The target was the leucine-responsive regulatory protein from Euryarchaeota.

Target sequence: MDEIDDAILRELQKDGRMSMAELGSMLGIAPSTVFKRIEKLKNAGILERFTIVINQKCFEHTLVAFLNVRVHPDGKPEVEEFMRSLPSILELYEVLEPGDFFVKVRVQNISELKRSVLVPLSGLPGVRDIQTIISVRKVKEQT

Starting nanobody, numbered sequentially along the chain: QVQLQESGGGLVQAGGSLRLSCAASGNLEDLDLIGWYRQAPGKEREFVAAILRSGTTFYADSVKGRFTISRDNAKNTVYLQMNSLKPEDTAVYYCASIGYGYWGQGTQVTVSS

Structure prediction before any mutation:
Amino acid sequence: MDEIDDAILRELQKDGRMSMAELGSMLGIAPSTVFKRIEKLKNAGILERFTIVINQKCFEHTLVAFLNVRVHPDGKPEVEEFMRSLPSILELYEVLEPGDFFVKVRVQNISELKRSVLVPLSGLPGVRDIQTIISVRKVKEQT
Amino acid sequence: QVQLQESGGGLVQAGGSLRLSCAASGNLEDLDLIGWYRQAPGKEREFVAAILRSGTTFYADSVKGRFTISRDNAKNTVYLQMNSLKPEDTAVYYCASIGYGYWGQGTQVTVSS
Repeated sequence: MDEIDDAILRELQKDGRMSMAELGSMLGIAPSTVFKRIEKLKNAGILERFTIVINQKCFEHTLVAFLNVRVHPDGKPEVEEFMRSLPSILELYEVLEPGDFFVKVRVQNISELKRSVLVPLSGLPGVRDIQTIISVRKVKEQT
Repeated sequence: QVQLQESGGGLVQAGGSLRLSCAASGNLEDLDLIGWYRQAPGKEREFVAAILRSGTTFYADSVKGRFTISRDNAKNTVYLQMNSLKPEDTAVYYCASIGYGYWGQGTQVTVSS
């Protein structure tokens, strides 16, 4: 990845709607070169996807929680596979201490958190303990 | 949208068997992990079993070895075969698209001694 690739990625992080022509004009290169560079970045797995960032204040009903999930070693692959399939889990990390998994969840309320994540997860034989931290306010999130 | 319709509940004697069906329709992405929960009178709803589209299964300890979950992806139908039923299995059984918040209406299972 060179300086041109880095500049393309940085500009697209600011405005994902920038055209090949706009990027090319800004960077002093042909639009076809921008296209080829972007395709290279996609093929290398560096540029994964385009998405939007939504101001969460528009959604009065969202709740963010963090889970520390402790599992028996024999059950760890089963619990991991189960959690991978849960759409409300936004981030899933295998951690060394103090637990086995650290999880970020977004749901609409505590009732949904319980029904769609906590109850199903606690019912799995591999799960020893779930510690839940409810976020009261998102102060900063940087992507 | 996902719609889930349970069937197959009823009255059965202890030691007996029953097979529940959950017919699902809607967005296929929302039908990846489908499972069964149950709720006895005065108790909280609890996890019973779940199955991924891939066929991977998950069971609560209380039903492991007695219940078998399966699915027919062509029919979008999930089955729960319940063997060696006990009075403590008495509950309303709900089908769910787990993680998406879609629930069926429930089907009553009553196990008499």

All structures and binding changes here were computed, not measured.

## Candidate 1: Leu52Phe/Tyr59Phe

In the binder's CDR2, Leu52 grazed target Glu81 and Ser85, and Tyr59 brushed target Pro125. In terms of predicted binding, Leu52Phe/Tyr59Phe was a large step backward from the starting design, which remained the running best. No reliable pose emerged. A rigid ring at 52 may have crowded the target helix, though the mutations were not separated.

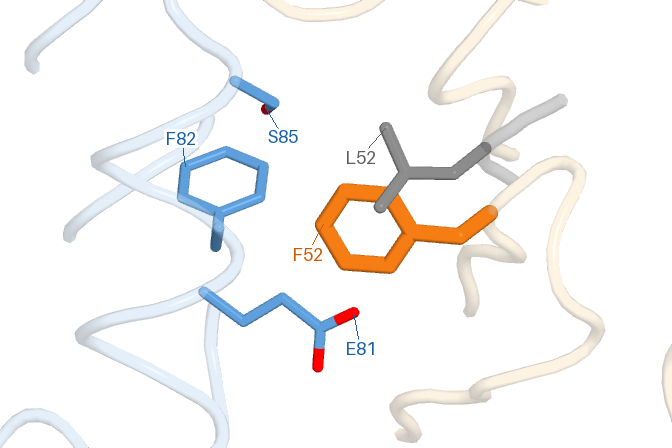
Leu52Phe beside target Glu81, Phe82 and Ser85, with the old side chain gray, the new one orange and target residues blue. Dashes in these pictures mark polar contacts in a single prediction; the description keeps to bonds found in a majority of the models.

## Candidate 2: Gly101Asp

Gly101, in CDR3, had no lasting target contact. The binder bearing Gly101Asp was predicted to engage the target much more tightly, and became the running best.

Asp101 formed a salt bridge with target Arg115, which probably outweighed lying against the like-charged target Glu112. In the binder's framework, Tyr37 gained a hydrogen bond to that arginine's backbone, and Phe47 traded target Phe82 for Val119.

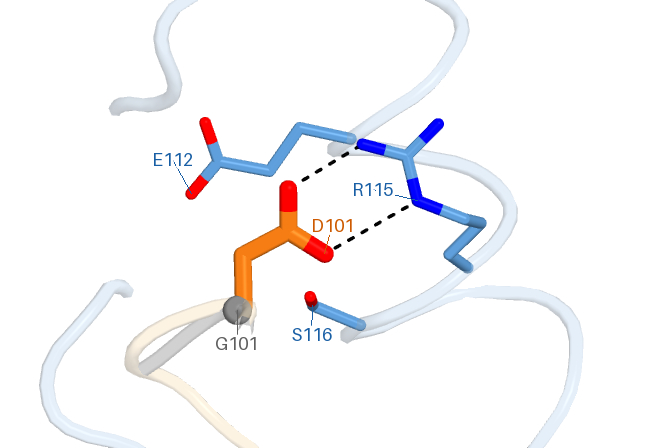
Gly101Asp with target Glu112, Arg115 and Ser116.

## Candidate 3: Ala50Gly/Tyr59His

In CDR2, Ala50 lightly touched target Phe82, and Tyr59 skimmed target Gly123 and Pro125. The variant's computed affinity was about the same as that of the running best, and neither mutation was kept. Gly50 lost its faint contact while His59 retained the tyrosine's, suggesting that neither original side chain contributed much.

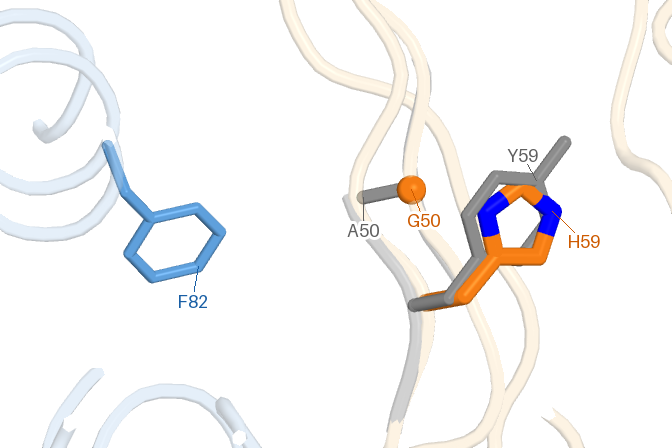
Ala50Gly/Tyr59His with target Phe82.

## Candidate 4: Leu33Ile/Leu52Phe

Leu33, in CDR1, rested on target Phe82, and Leu52 now lay against target Ser85. For this variant, predicted binding deteriorated sharply, and it was dropped. The model could not place it with confidence. Phe52 had now appeared in both large losses, although isoleucine's branch near the backbone might also have disturbed packing at 33.

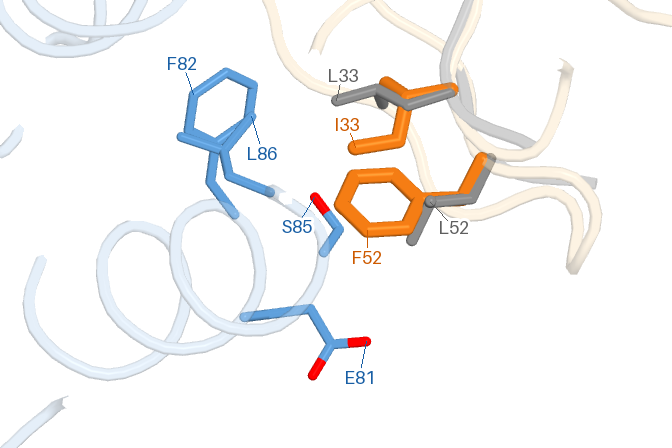
Leu33Ile/Leu52Phe overlaid on the earlier design's pose, with target Glu81, Phe82, Ser85 and Leu86.

## Candidate 5: Tyr59Pro/Gly99Ala

Tyr59 had only glancing contact with target Gly123 and Pro125, as did CDR3's Gly99 with target Pro87 and Ser116. In terms of modelled binding, Tyr59Pro/Gly99Ala was an improvement, and both mutations entered the running best.

Ala99 packed against target Pro87, while Pro59 stayed peripheral. Binder Asp61 and Ile98 gained hydrogen bonds through their backbones to target Gly123 and Ser116, respectively, though binder Phe58 left target Leu124. Both mutations restrict backbone motion, so either could have steadied the interface.

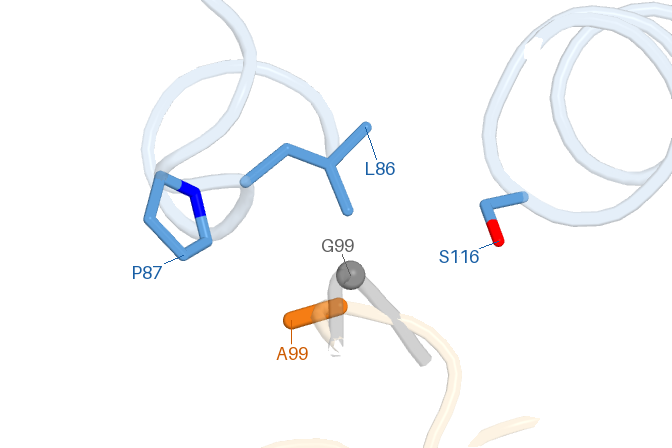
Gly99Ala with target Leu86, Pro87 and Ser116.

## Candidate 6: Pro59Glu/Asp101Glu

Pro59 skirted target Glu78, Leu124 and Pro125, while Asp101 paired with target Arg115 beside Glu112. The binder bearing these mutations was expected to engage the target less tightly than the running best, and was set aside.

Glu101 kept the salt bridge and added packing on target Arg115, but its charge remained close to target Glu112. Glu59 removed proline's rigidity and put an acid near target Glu78. Either mutation could have been costly.

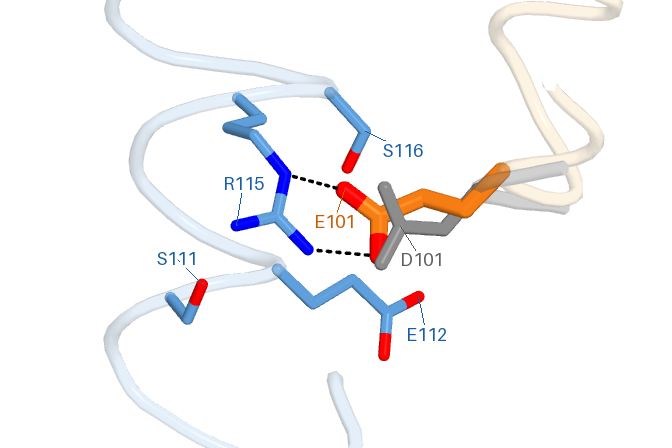
Asp101Glu with target Ser111, Glu112, Arg115 and Ser116.

## Candidate 7: Leu52Val/Ala99Leu

Leu52 sat against target Ser85, and Ala99 against target Pro87. The variant's predicted affinity was far lower than that of the running best, which stood. No dependable pose was found. Valine may have been too short at 52, or leucine too large where a methyl group had fitted.

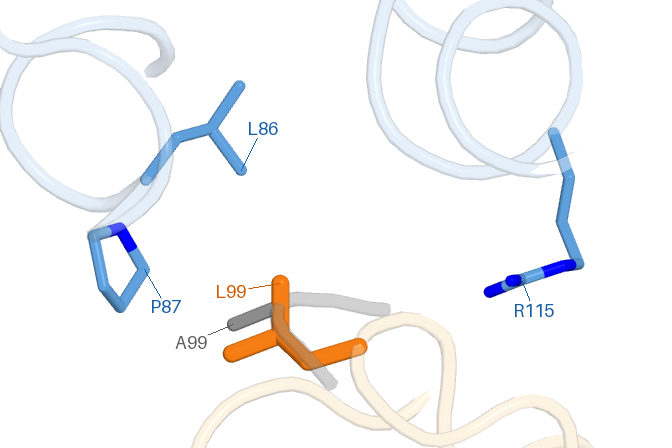
Ala99Leu with target Leu86, Pro87 and Arg115.

## Candidate 8: Leu28Pro

Leu28, in CDR1, made no persistent contact with the target. For the Leu28Pro variant, modelled binding was essentially unchanged, and the mutation was not adopted. Proline made no steady contact either, consistent with a position outside the interface.

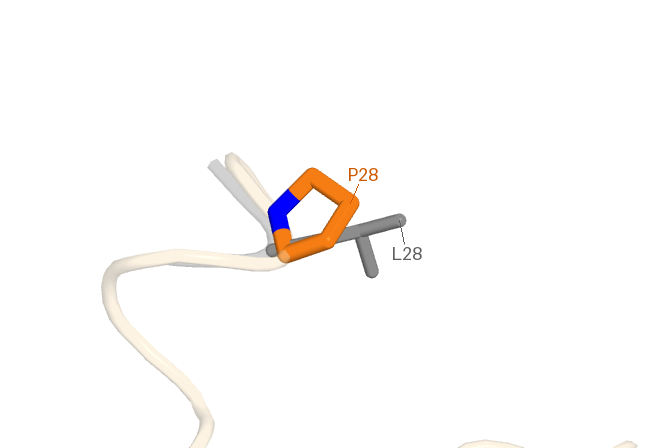
Leu28Pro, with no target residue near enough to draw.

## Candidate 9: Leu28Pro/Arg53Ser

Like Leu28, CDR2's Arg53 had no regular partner on the target. In terms of predicted binding, this pair was neither a gain nor a loss, and the running best stayed. Neither replacement engaged the target. An unpaired charge at 53 apparently offered little.

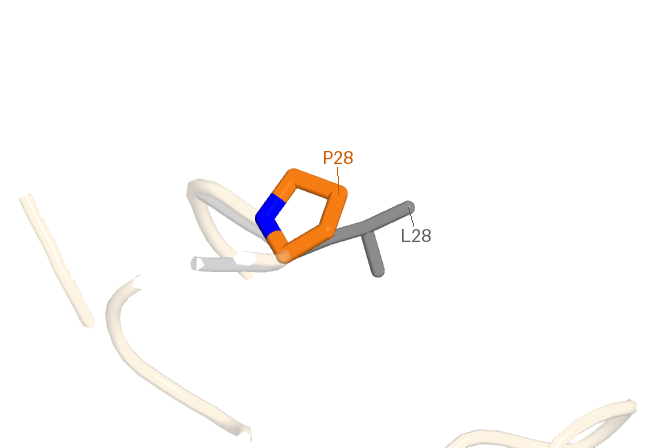
Leu28Pro, with the target too distant to appear.

## Candidate 10: Ala50Gln/Thr57Arg

Ala50 grazed target Phe82, and CDR2's Thr57 grazed target Glu78. The binder bearing Ala50Gln/Thr57Arg was predicted to engage the target far less tightly than the running best, and was discarded. Its placement was uncertain. Glutamine may have forced polar bulk against a hydrophobic patch, but Arg57 could also have been responsible.

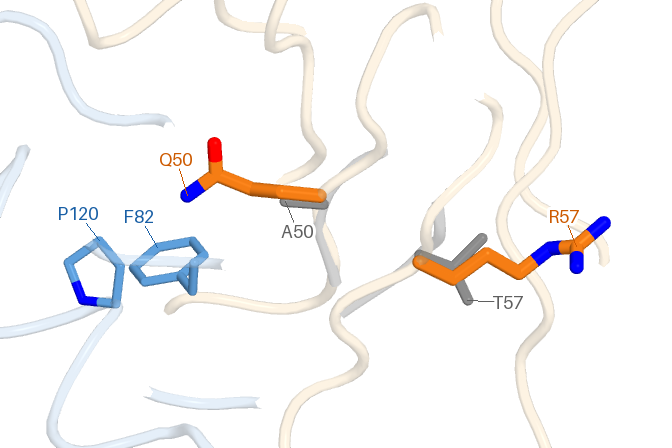
Ala50Gln/Thr57Arg with target Phe82 and Pro120.

## Candidate 11: Thr57Leu/Asp101Tyr

Thr57 lay at the edge of target Glu78, and Asp101 contacted target Glu112 and Arg115. The variant's computed affinity was much lower than that of the running best, so neither mutation was retained.

Leu57 still only brushed target Glu78. Tyr101 hydrogen-bonded to target Ser111 and Arg115 and packed against both and Glu112, but the salt bridge was gone. Neutral contacts probably could not replace the charge pair, though Leu57 may have added to the loss.

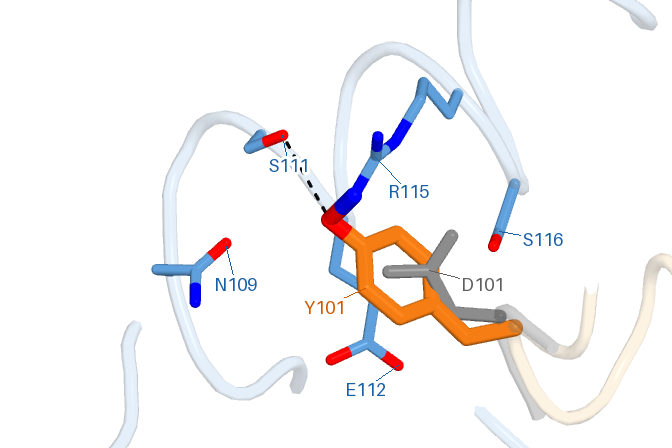
Asp101Tyr with target Asn109, Ser111, Glu112, Arg115 and Ser116.

## Candidate 12: Leu33Arg/Thr57Ile

Leu33 packed against target Phe82, while Thr57 scarcely reached target Glu78. For this variant, predicted binding deteriorated greatly, leaving the running best in place. No convincing complex formed in the model. Putting a charge into a hydrophobic contact was a plausible cause, although every replacement of Thr57 had also accompanied a large loss.

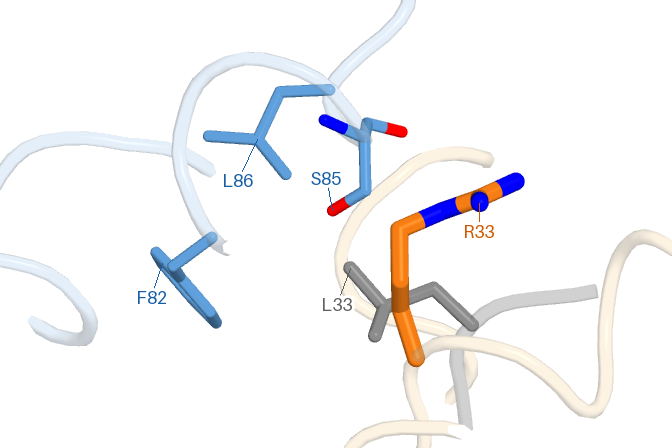
Leu33Arg with target Phe82, Ser85 and Leu86.

## Candidate 13: Leu52Phe/Ala99Leu

Leu52 and Ala99 leaned on target Ser85 and Pro87, respectively. In terms of expected binding, this pair was a long step backward from the running best, and was rejected. The pose was again unresolved. Both mutations added bulk and had featured in earlier losses, suggesting limited room without showing which mattered more.

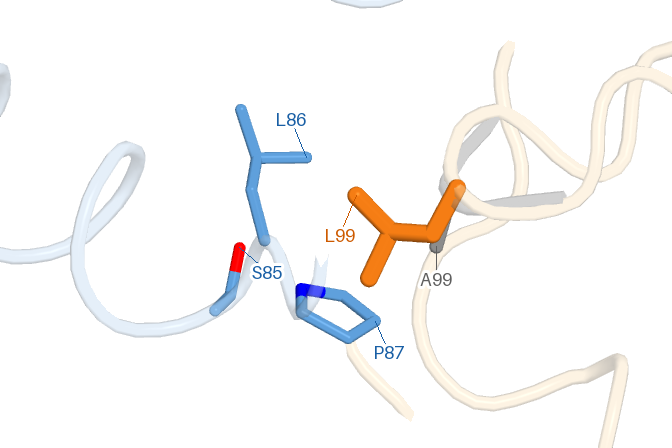
Ala99Leu superimposed on the earlier design's pose, with target Ser85, Leu86 and Pro87.

## Candidate 14: Thr56Arg/Asp101Glu

Thr56, in CDR2, now only brushed target Glu81, and Asp101 held its salt bridge to target Arg115. The binder bearing Thr56Arg/Asp101Glu was predicted to engage the target more tightly, and became the running best.

Arg56 formed salt bridges with target Glu78 and Glu81. Glu101 stayed paired with target Arg115 and added a hydrogen bond to target Ser116, while binder Tyr37 and Phe47 lost packing on target Pro120 and Gly123, respectively. Since Glu101 had also appeared in a loss, Arg56 was the likelier contributor, but it was never tested alone.

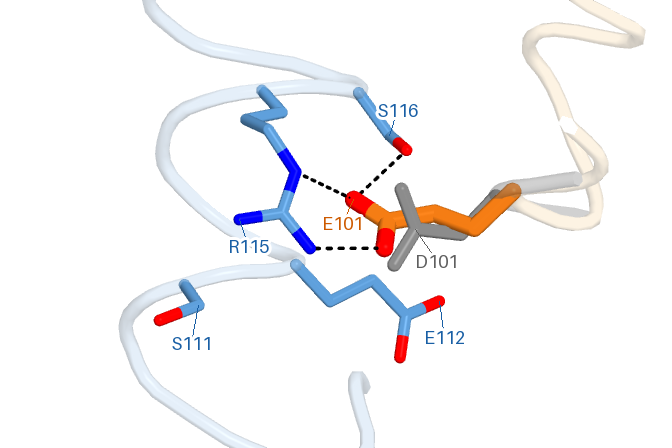
Asp101Glu with target Ser111, Glu112, Arg115 and Ser116.

## Candidate 15: Leu52Lys/Arg56Ser

Leu52 rested on target Ser85, and Arg56 bridged target Glu78 and Glu81. The variant's modelled affinity was lower than that of the running best, which was kept.

Lys52 formed a salt bridge with target Glu81 and a hydrogen bond to Ser85, while Ser56 made only a hydrogen bond to Glu81. The lysine probably could not make up for losing arginine's reach to both acids.

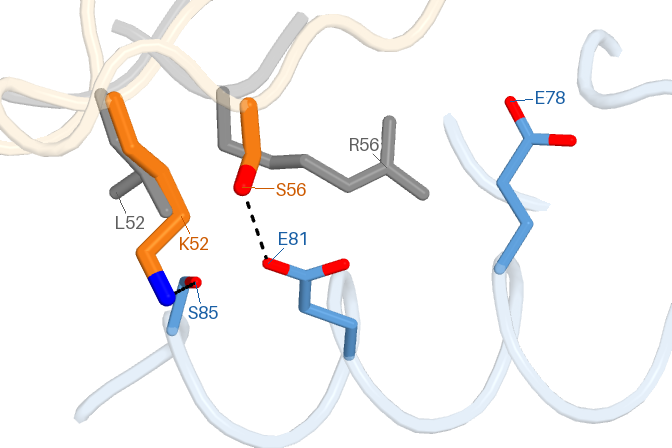
Leu52Lys/Arg56Ser with target Glu78, Glu81 and Ser85.

## The final design

Candidate 14 was the overall best, carrying Thr56Arg/Tyr59Pro/Gly99Ala/Gly101Glu relative to the start. It had a confidently modelled interface and far better predicted binding than the starting nanobody.

Final sequence: QVQLQESGGGLVQAGGSLRLSCAASGNLEDLDLIGWYRQAPGKEREFVAAILRSGRTFPADSVKGRFTISRDNAKNTVYLQMNSLKPEDTAVYYCASIAYEYWGQGTQVTVSS

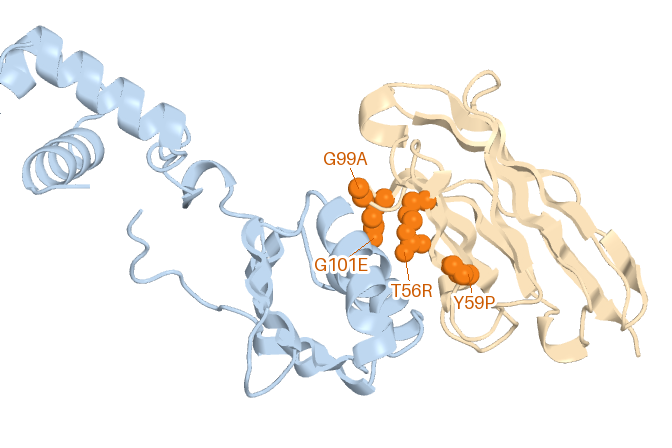
The final complex, with the target pale blue, the binder pale orange and the changed side chains as orange spheres.

## What the target wanted

The predictions favored complementary charges flanking a hydrophobic center. An acid at binder position 101, facing target Arg115, gave the only gain traceable to a single mutation. Arginine at 56 suited target Glu78 and Glu81, and framework Glu44 paired with target Lys114.

Between them, binder Leu33 and Phe58 covered target Phe82, Tyr37 and Phe47 met target Val119, and Leu52 met target Ser85. Binder Tyr100 and a small Ala99 lay against target Pro87, and Trp103 against target Arg115. Proline at 59 accompanied a gain, while positions 28 and 53 appeared to matter little.

Though drawn from paired mutations, the predictions argued against phenylalanine or valine at 52, bulk at 50 or 99, replacing Leu33 or Thr57, and giving up the charges at 56 and 101.